Engineer: The target is the glucose-specific EIIA component of the PTS system from Chromobacteriaceae, and the binder is a 75-residue minibinder.

Target: MSSITLVAPFSGSVVALANVPDPVFSGLMMGDGLGLNPTSNTLIAPCDGTITQVARTGHALTLTAANGAEVLMHIGIDTVKLNGQGFKPLVRQGQQVKKGDKLIDVDFAGIKGKVPSLTSVVVIANSDEYTLSAKATGSLSAGQSAFMTVTSR

Starting design: MKKKKKKKRLLEILKKLAEVTKDKETFYDYVIIAIGIFFDADEEEVEEELKKLPGESSKEYIKIEDLVKVVDHLV

The two are predicted to dock like this:
Amino acid sequence: MSSITLVAPFSGSVVALANVPDPVFSGLMMGDGLGLNPTSNTLIAPCDGTITQVARTGHALTLTAANGAEVLMHIGIDTVKLNGQGFKPLVRQGQQVKKGDKLIDVDFAGIKGKVPSLTSVVVIANSDEYTLSAKATGSLSAGQSAFMTVTSR
Amino acid sequence: MKKKKKKKRLLEILKKLAEVTKDKETFYDYVIIAIGIFFDADEEEVEEELKKLPGESSKEYIKIEDLVKVVDHLV
Repeated sequence: MSSITLVAPFSGSVVALANVPDPVFSGLMMGDGLGLNPTSNTLIAPCDGTITQVARTGHALTLTAANGAEVLMHIGIDTVKLNGQGFKPLVRQGQQVKKGDKLIDVDFAGIKGKVPSLTSVVVIANSDEYTLSAKATGSLSAGQSAFMTVTSR
Repeated sequence: MKKKKKKKRLLEILKKLAEVTKDKETFYDYVIIAIGIFFDADEEEVEEELKKLPGESSKEYIKIEDLVKVVDHLV
């Protein structure tokens, strides 16, 4: 049994996953987790791990943590439709990262109003194999605030 | 996780995604992500297989048997 604590990947305010305005996420279809309304512009690594996917359009990526948790970070809602506009990936598939490393620069000001929501999510895609605890509330600081604890069962 | 168990779990996810997706583009966003998580598949290869799927209506273009074929080809 091993446990990791994710730090906030953006500064911003927490949104319970059930309140994310996308039924794919609020219905737990991509895993259990937590949402965040961002106030900073760089997605950072919430834990050490290996980048397993970077979406072609830069709006999402996945990271495999040391305990095998598949951490999916999806920026905004319907942001795939921007075809990469406003997203600059700073990492590539296969790259090892440390907590706090910069992953994606996002021009939130430039994409605001072009998608239904900037609410972003962090979900554990294989969450059936894990216990999620200590989900944060309120306002968080990227790289400093505890976000959520992920423990293998 | 065994490949057979990963495939079964993936298909359950894809079936649920098909029930709630509002259009083909957002559906494929999530399908590509899910396949990559379970099978480390190349995104371009996944996109090529998804383009072979028939239909354009938001819910009627997604048939479970077609999704099974995509998964079987990629994994």

How does the binder sit?

Analyst: The structures here are models, so every effect on binding is a prediction too, with nothing measured. Binder helix 2 crosses the target's face. Its D29 hydrogen-bonds to target H59 and H74, its Y30 lies against target V24 and F25, and its I33 and I37 cover a largely nonpolar patch that includes target M30, L72 and A125. From helix 1, L17 and V20 meet target V24, M29 and M30. Salt bridges join binder R9, K22, D23 and E47 to target E129, D78, K81 and R56, respectively. This design is the first parent, meaning the best so far, against which a swap is judged.

Engineer: What does I32V do in helix 2?

Analyst: It ranks about the same as the parent, which stays. Binder I32 makes a backbone hydrogen bond with target Q53, and valine keeps it. A bond made through the backbone presumably has little need of isoleucine's extra carbon.

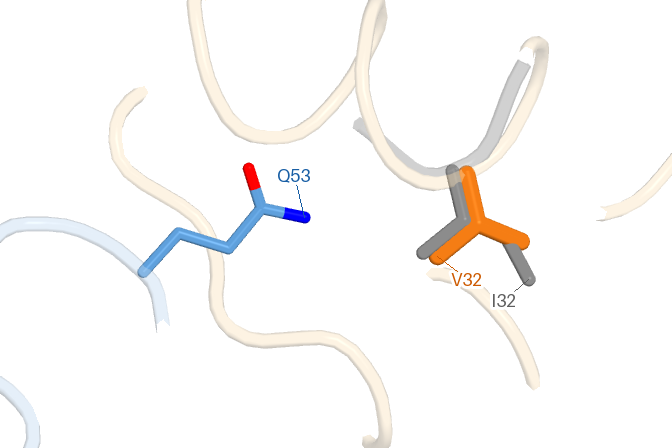
I32V is shown beside target Q53, with the old side chain gray, the new one orange and target residues blue, as in all the close-ups. Each close-up shows one of several predicted models, with close polar atoms joined by dashes; the text follows the consensus of the predictions, so the two can differ.

Engineer: And Y30M, in the same helix?

Analyst: That swap is predicted to weaken binding and is dropped. Methionine still touches target V24 and F25, but tyrosine's hydrogen bond to target D22 disappears. A flat, rigid ring also gives way to a flexible chain, and this trial alone cannot say which loss matters.

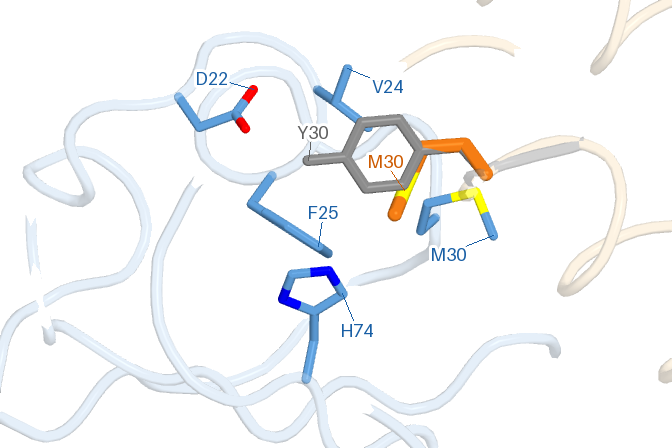
Y30M is shown among target D22, V24, F25, M30 and H74.

Engineer: What about M1S, at the N-terminus?

Analyst: The ranking is essentially unchanged, and so is the parent. Binder M1 only grazes target E129, and serine has no lasting contact, so there seems to be little to lose at this tip.

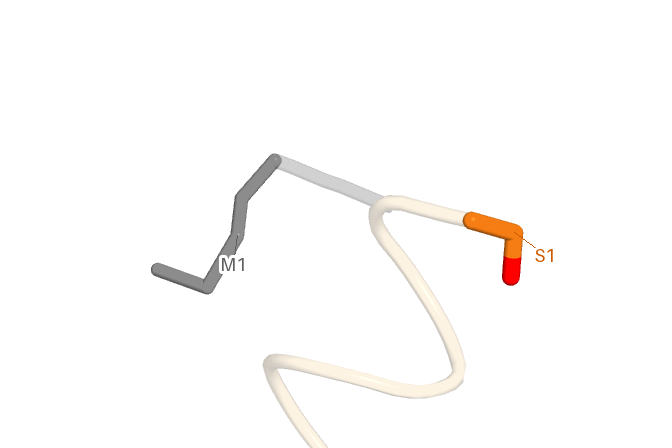
M1S is shown with the old binder laid onto the new pose and no target residue close enough to draw.

Engineer: How does Y30R fare?

Analyst: It ranks far worse and is discarded. The models no longer place the binder with confidence, so there are no new contacts to read. Arginine might in principle pair with target D22, but it probably brings a charge onto the nonpolar surface of target V24 and F25, which tyrosine's ring covers.

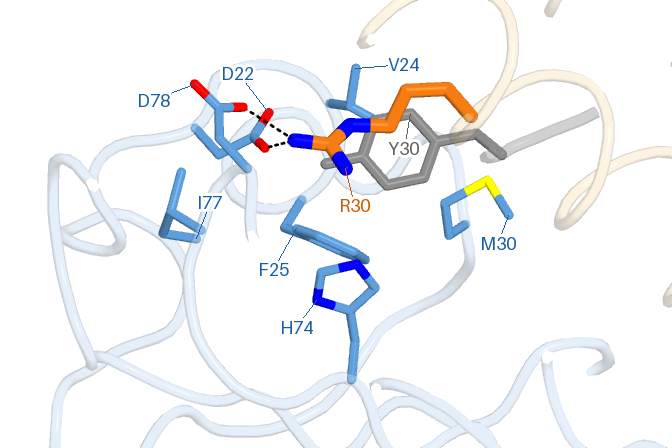
Y30R is shown with target D22, V24, F25, M30, H74, I77 and D78.

Engineer: What happens with K22P, in the loop after helix 1?

Analyst: It underperforms in silico, so lysine stays. Binder K22 forms a salt bridge with target D78, whereas proline makes no stable contact. The cost could come from the missing charge pair, from proline's constraint on the loop backbone, or from both.

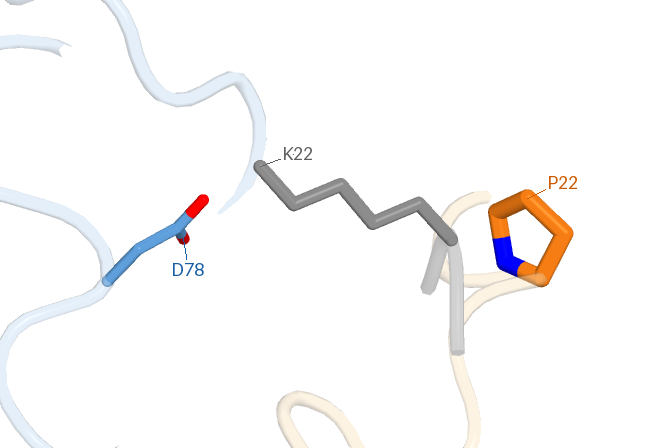
K22P is shown beside target D78.

Engineer: And G36Q, late in helix 2?

Analyst: It is computed to be neutral and is not kept. Glycine only brushes target Q53, while glutamine rests against it and hydrogen-bonds to it. Elsewhere, binder E43 gains a salt bridge with target R56, and binder I37 loses touch with target E70. The added bonds may be worth little because water competes for such polar groups.

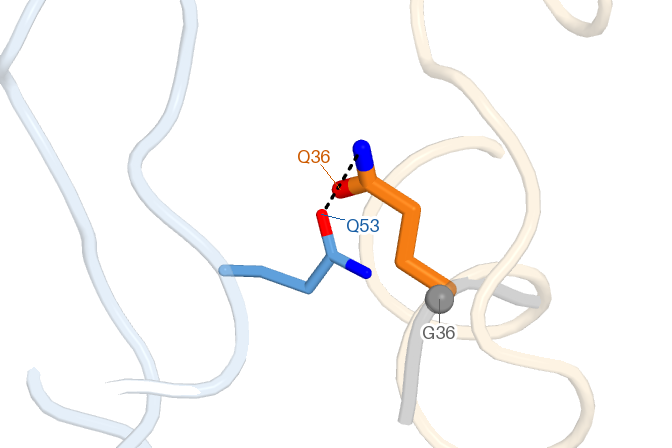
G36Q is shown next to target Q53.

Engineer: What does R9Q do in helix 1?

Analyst: It ranks level with the parent, so arginine remains. The salt bridge from binder R9 to target E129 goes, and glutamine finds no regular partner. That pair appears to contribute little, as is common for charges that water can easily reach.

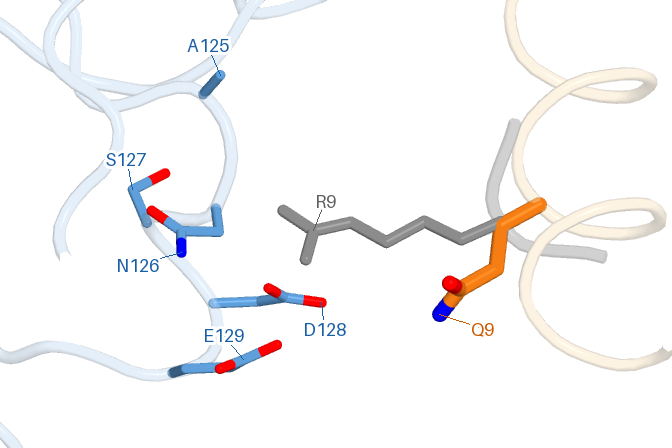
R9Q is shown near target A125, N126, S127, D128 and E129.

Engineer: And I13L, a turn further along?

Analyst: That swap is predicted to strengthen binding, and it becomes the parent. Isoleucine hardly reaches target M29 and M30, while leucine settles against them. The two side chains are the same size, but leucine branches further from the backbone, which plausibly puts its methyl groups where these loop methionines can meet them. Leucine also tends to suit a helix better.

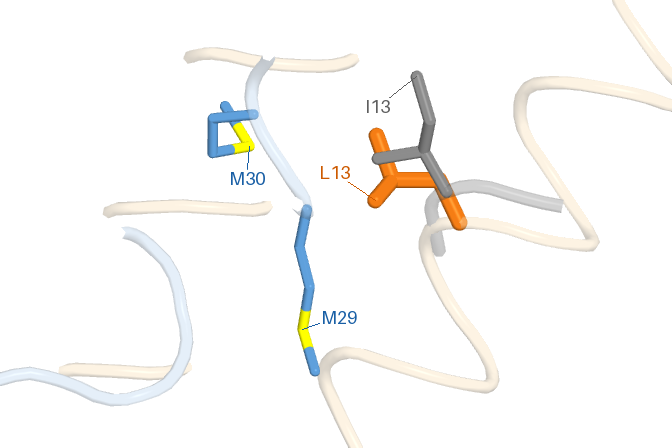
I13L is shown with target M29 and M30.

Engineer: How about D40S, in the loop after helix 2?

Analyst: It performs much like the I13L parent and is left out. Binder D40 just skims target T52, and serine makes no persistent contact. Neither that touch nor the negative charge seems important.

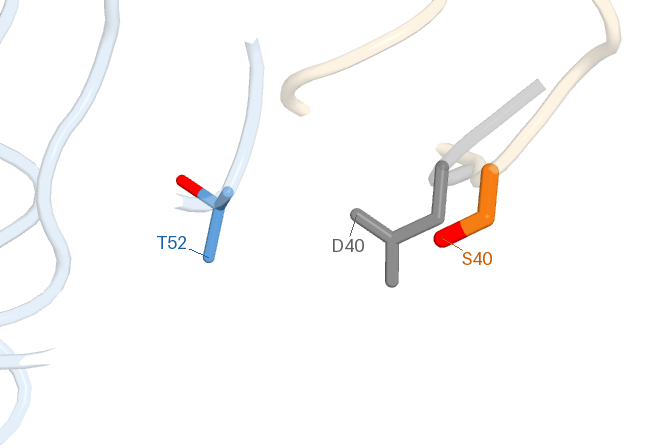
D40S is shown near target T52.

Engineer: What about E44I, in helix 3?

Analyst: The ranking holds steady, as does the parent. Neither glutamate nor isoleucine engages the target consistently from here, and a hydrophobic side chain presumably offers little without a surface to cover.

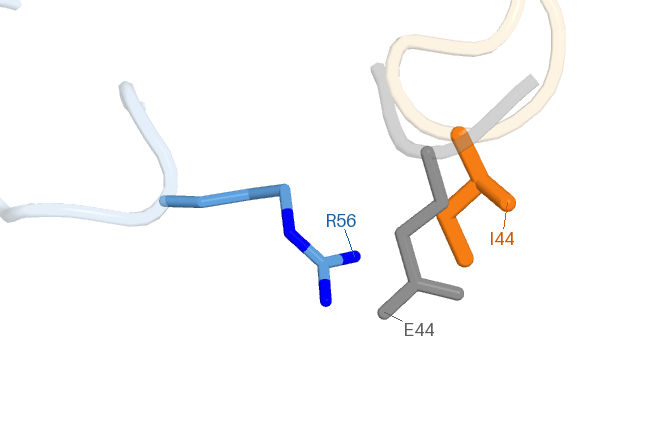
E44I is shown with target R56.

Engineer: What does V20I do, late in helix 1?

Analyst: It is computed to be unfavorable, and valine stays. Binder V20 touches target M29; isoleucine keeps that contact and reaches target P23 too. However, binder L13 comes away from target M30. The extra bulk may shift how helix 1 sits, though the contacts alone do not settle the cause.

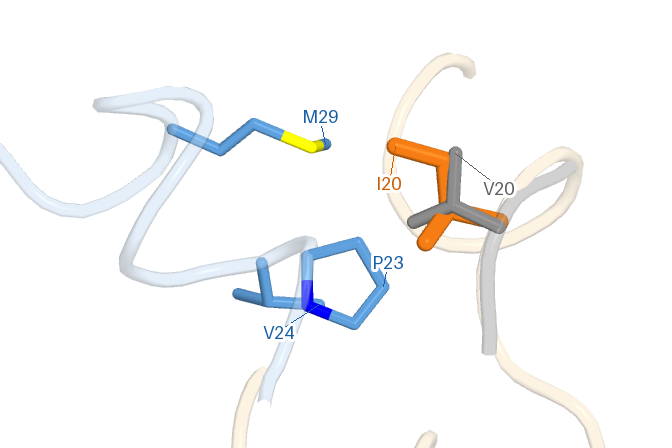
V20I is shown among target P23, V24 and M29.

Engineer: And D29T, in helix 2?

Analyst: It is predicted to destabilize the complex greatly and is rejected. Binder D29 hydrogen-bonds to target H59 and H74 and lies against target H59 and V80. Threonine retains only the V80 contact. Binder E25 also slips off target K81, and binder E43 stops resting against target A55 and R56. A carboxylate can accept hydrogen bonds from histidines on either side, which a short, neutral threonine is poorly placed to copy. The distant losses suggest that this anchor helps position the whole binder.

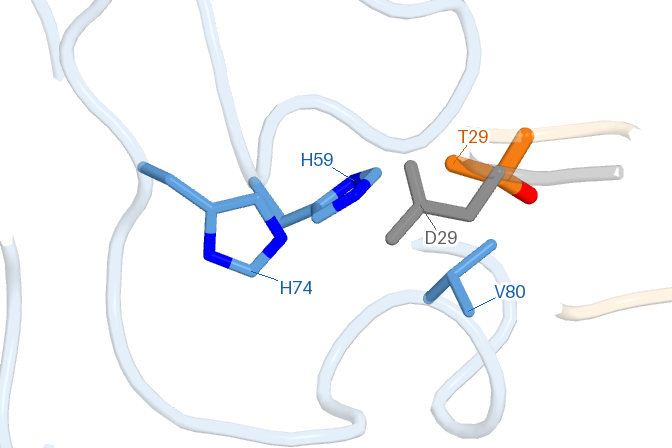
D29T is shown with target H59, H74 and V80.

Engineer: What comes of Y30P?

Analyst: It underperforms by a wide margin in silico, so tyrosine stays. No reliable bound arrangement emerges. Proline has neither an aromatic ring for target V24 and F25 nor a hydroxyl for target D22. Lacking a backbone NH, it probably also distorts helix 2 right beside binder D29.

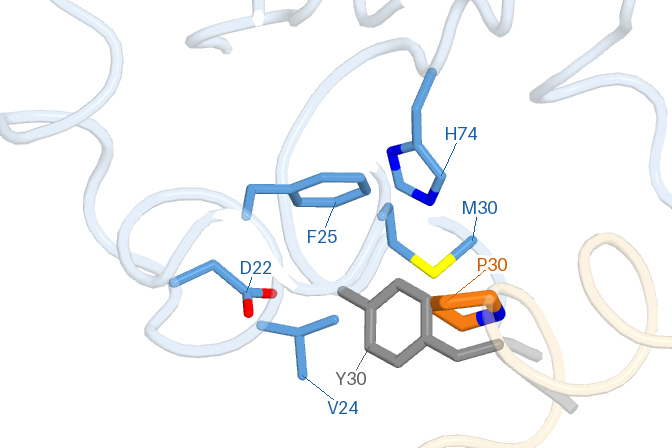
Y30P is shown among target D22, V24, F25, M30 and H74.

Engineer: And G36L?

Analyst: It ranks on a par with the parent and is not adopted. Leucine leans on target Q53, which glycine scarcely meets, and binder T26 picks up target D78. Meanwhile binder L13 loses target M30, and binder E43 loses target A55. Taken with G36Q, this suggests room for a larger side chain, polar or nonpolar, but no net reward.

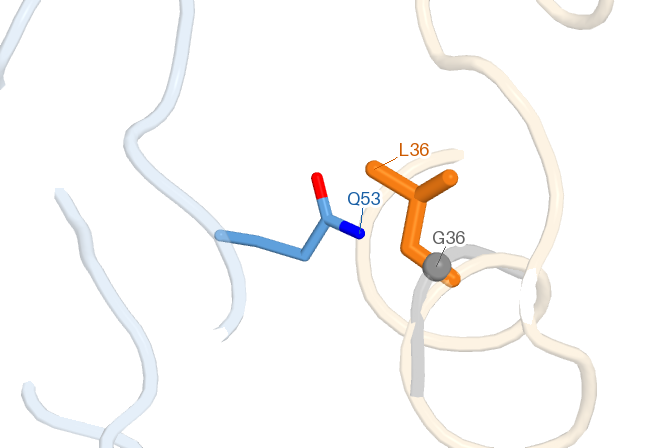
G36L is shown beside target Q53.

Engineer: What does A41V do, in the loop before helix 3?

Analyst: It outperforms the parent in silico and is carried forward with I13L. The contacts do not explain why: neither alanine nor valine holds onto the target, and binder L13 even loses its contact with target M30. Valine might firm up the binder's own fold, but that is a guess.

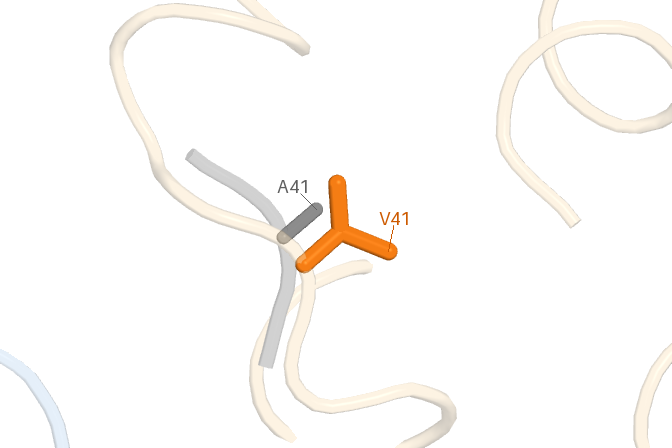
A41V is shown with no target residue close enough to draw.

Engineer: How does K59T fare, in a later loop?

Analyst: It ranks better, making I13L+A41V+K59T the parent. Neither lysine nor threonine has a lasting target contact here. Elsewhere, binder V20 gains target P23, while binder E43 loses target A55. The effect is probably indirect, perhaps through loop shape or overall charge, and these small shifts do not establish a cause.

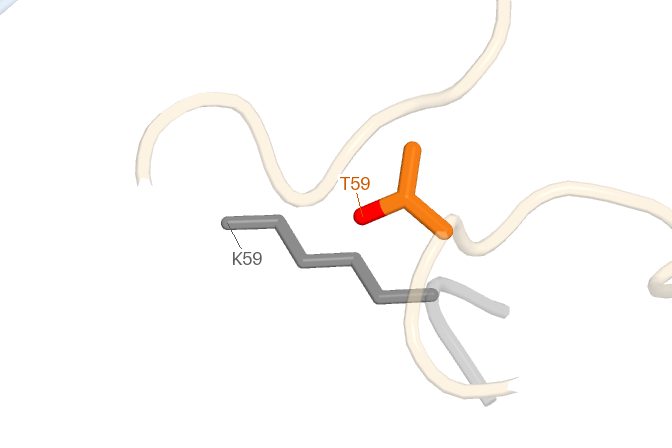
K59T is shown with no target residue near enough to include.

Engineer: What about D23Q, just ahead of helix 2?

Analyst: Predicted binding is about the same, so aspartate remains. Its salt bridge with target K81 gives way to glancing touches between glutamine and target D78 and K81. Binder T26 gains a hydrogen bond to target D78, and binder Y30 now also rests against target D22. Either these make up the loss or the salt bridge is worth little.

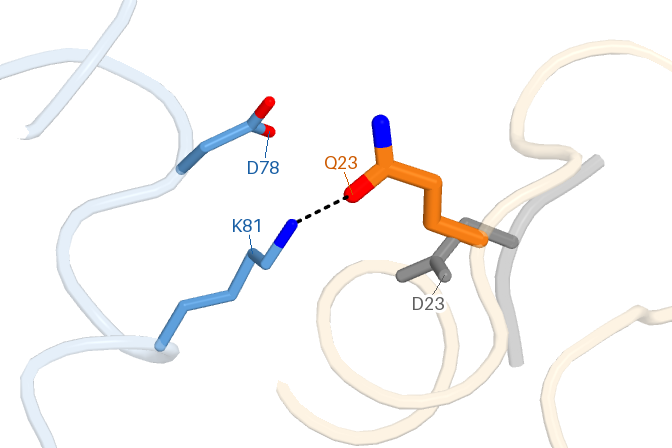
D23Q is shown with target D78 and K81.

Engineer: And Y30F?

Analyst: It is computed to make no real difference, and the parent keeps tyrosine. Phenylalanine gives up the hydrogen bond to target D22, but stays against target V24 and F25 and adds target M30. Binder T26 also meets target D78. Since methionine loses the same hydrogen bond and ranks worse, and arginine and proline far worse, the aromatic ring is probably what this position needs.

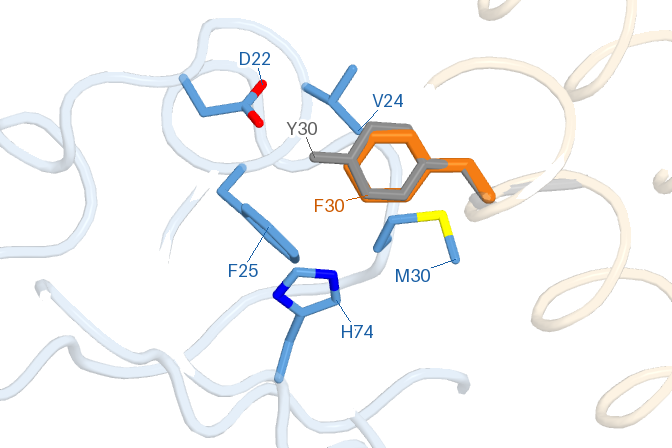
Y30F is shown among target D22, V24, F25, M30 and H74.

Engineer: Which design is best overall?

Analyst: I13L+A41V+K59T, which ranks far better than the start and has a confidently predicted interface. Of its swaps, only L13 touches the target, at M29. The main helix 2 contacts persist, and binder R9 now pairs with target D128.

Final design: MKKKKKKKRLLELLKKLAEVTKDKETFYDYVIIAIGIFFDVDEEEVEEELKKLPGESSTEYIKIEDLVKVVDHLV

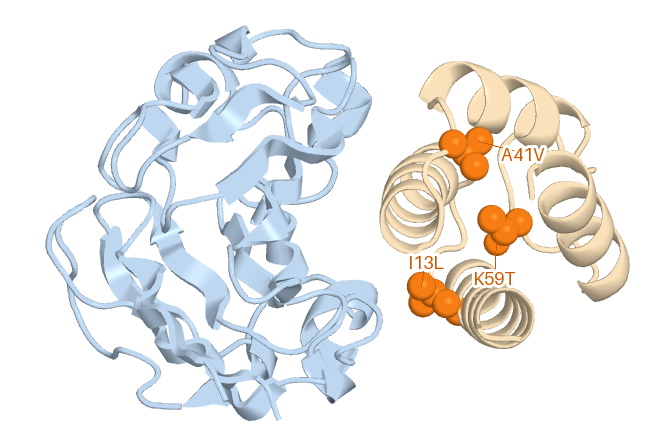
The whole final complex is shown with the target pale blue, the binder pale orange and the side chains that differ from the start as orange spheres.

Engineer: So what does this target want from a binder?

Analyst: The predictions favor a helix carrying a carboxylate at binder position 29, for target H59 and H74, and an aromatic ring at 30, for target V24 and F25, with the hydroxyl optional. Binder I33 and I37 extend the nonpolar contact, and E43 and E47 meet target R56, though no swap tests them. Near target M29, shape seems to count: leucine is preferred to isoleucine at binder position 13, and valine to isoleucine at 20. Away from the interface, binder V41 and T59 are favored for unclear reasons.

The salt bridges from binder R9 and D23 each look dispensable, and the larger side chains tried at 36 bring no predicted gain. The models argue against threonine at binder position 29, against methionine and especially arginine or proline at 30, and against replacing binder K22, which pairs with target D78, with proline.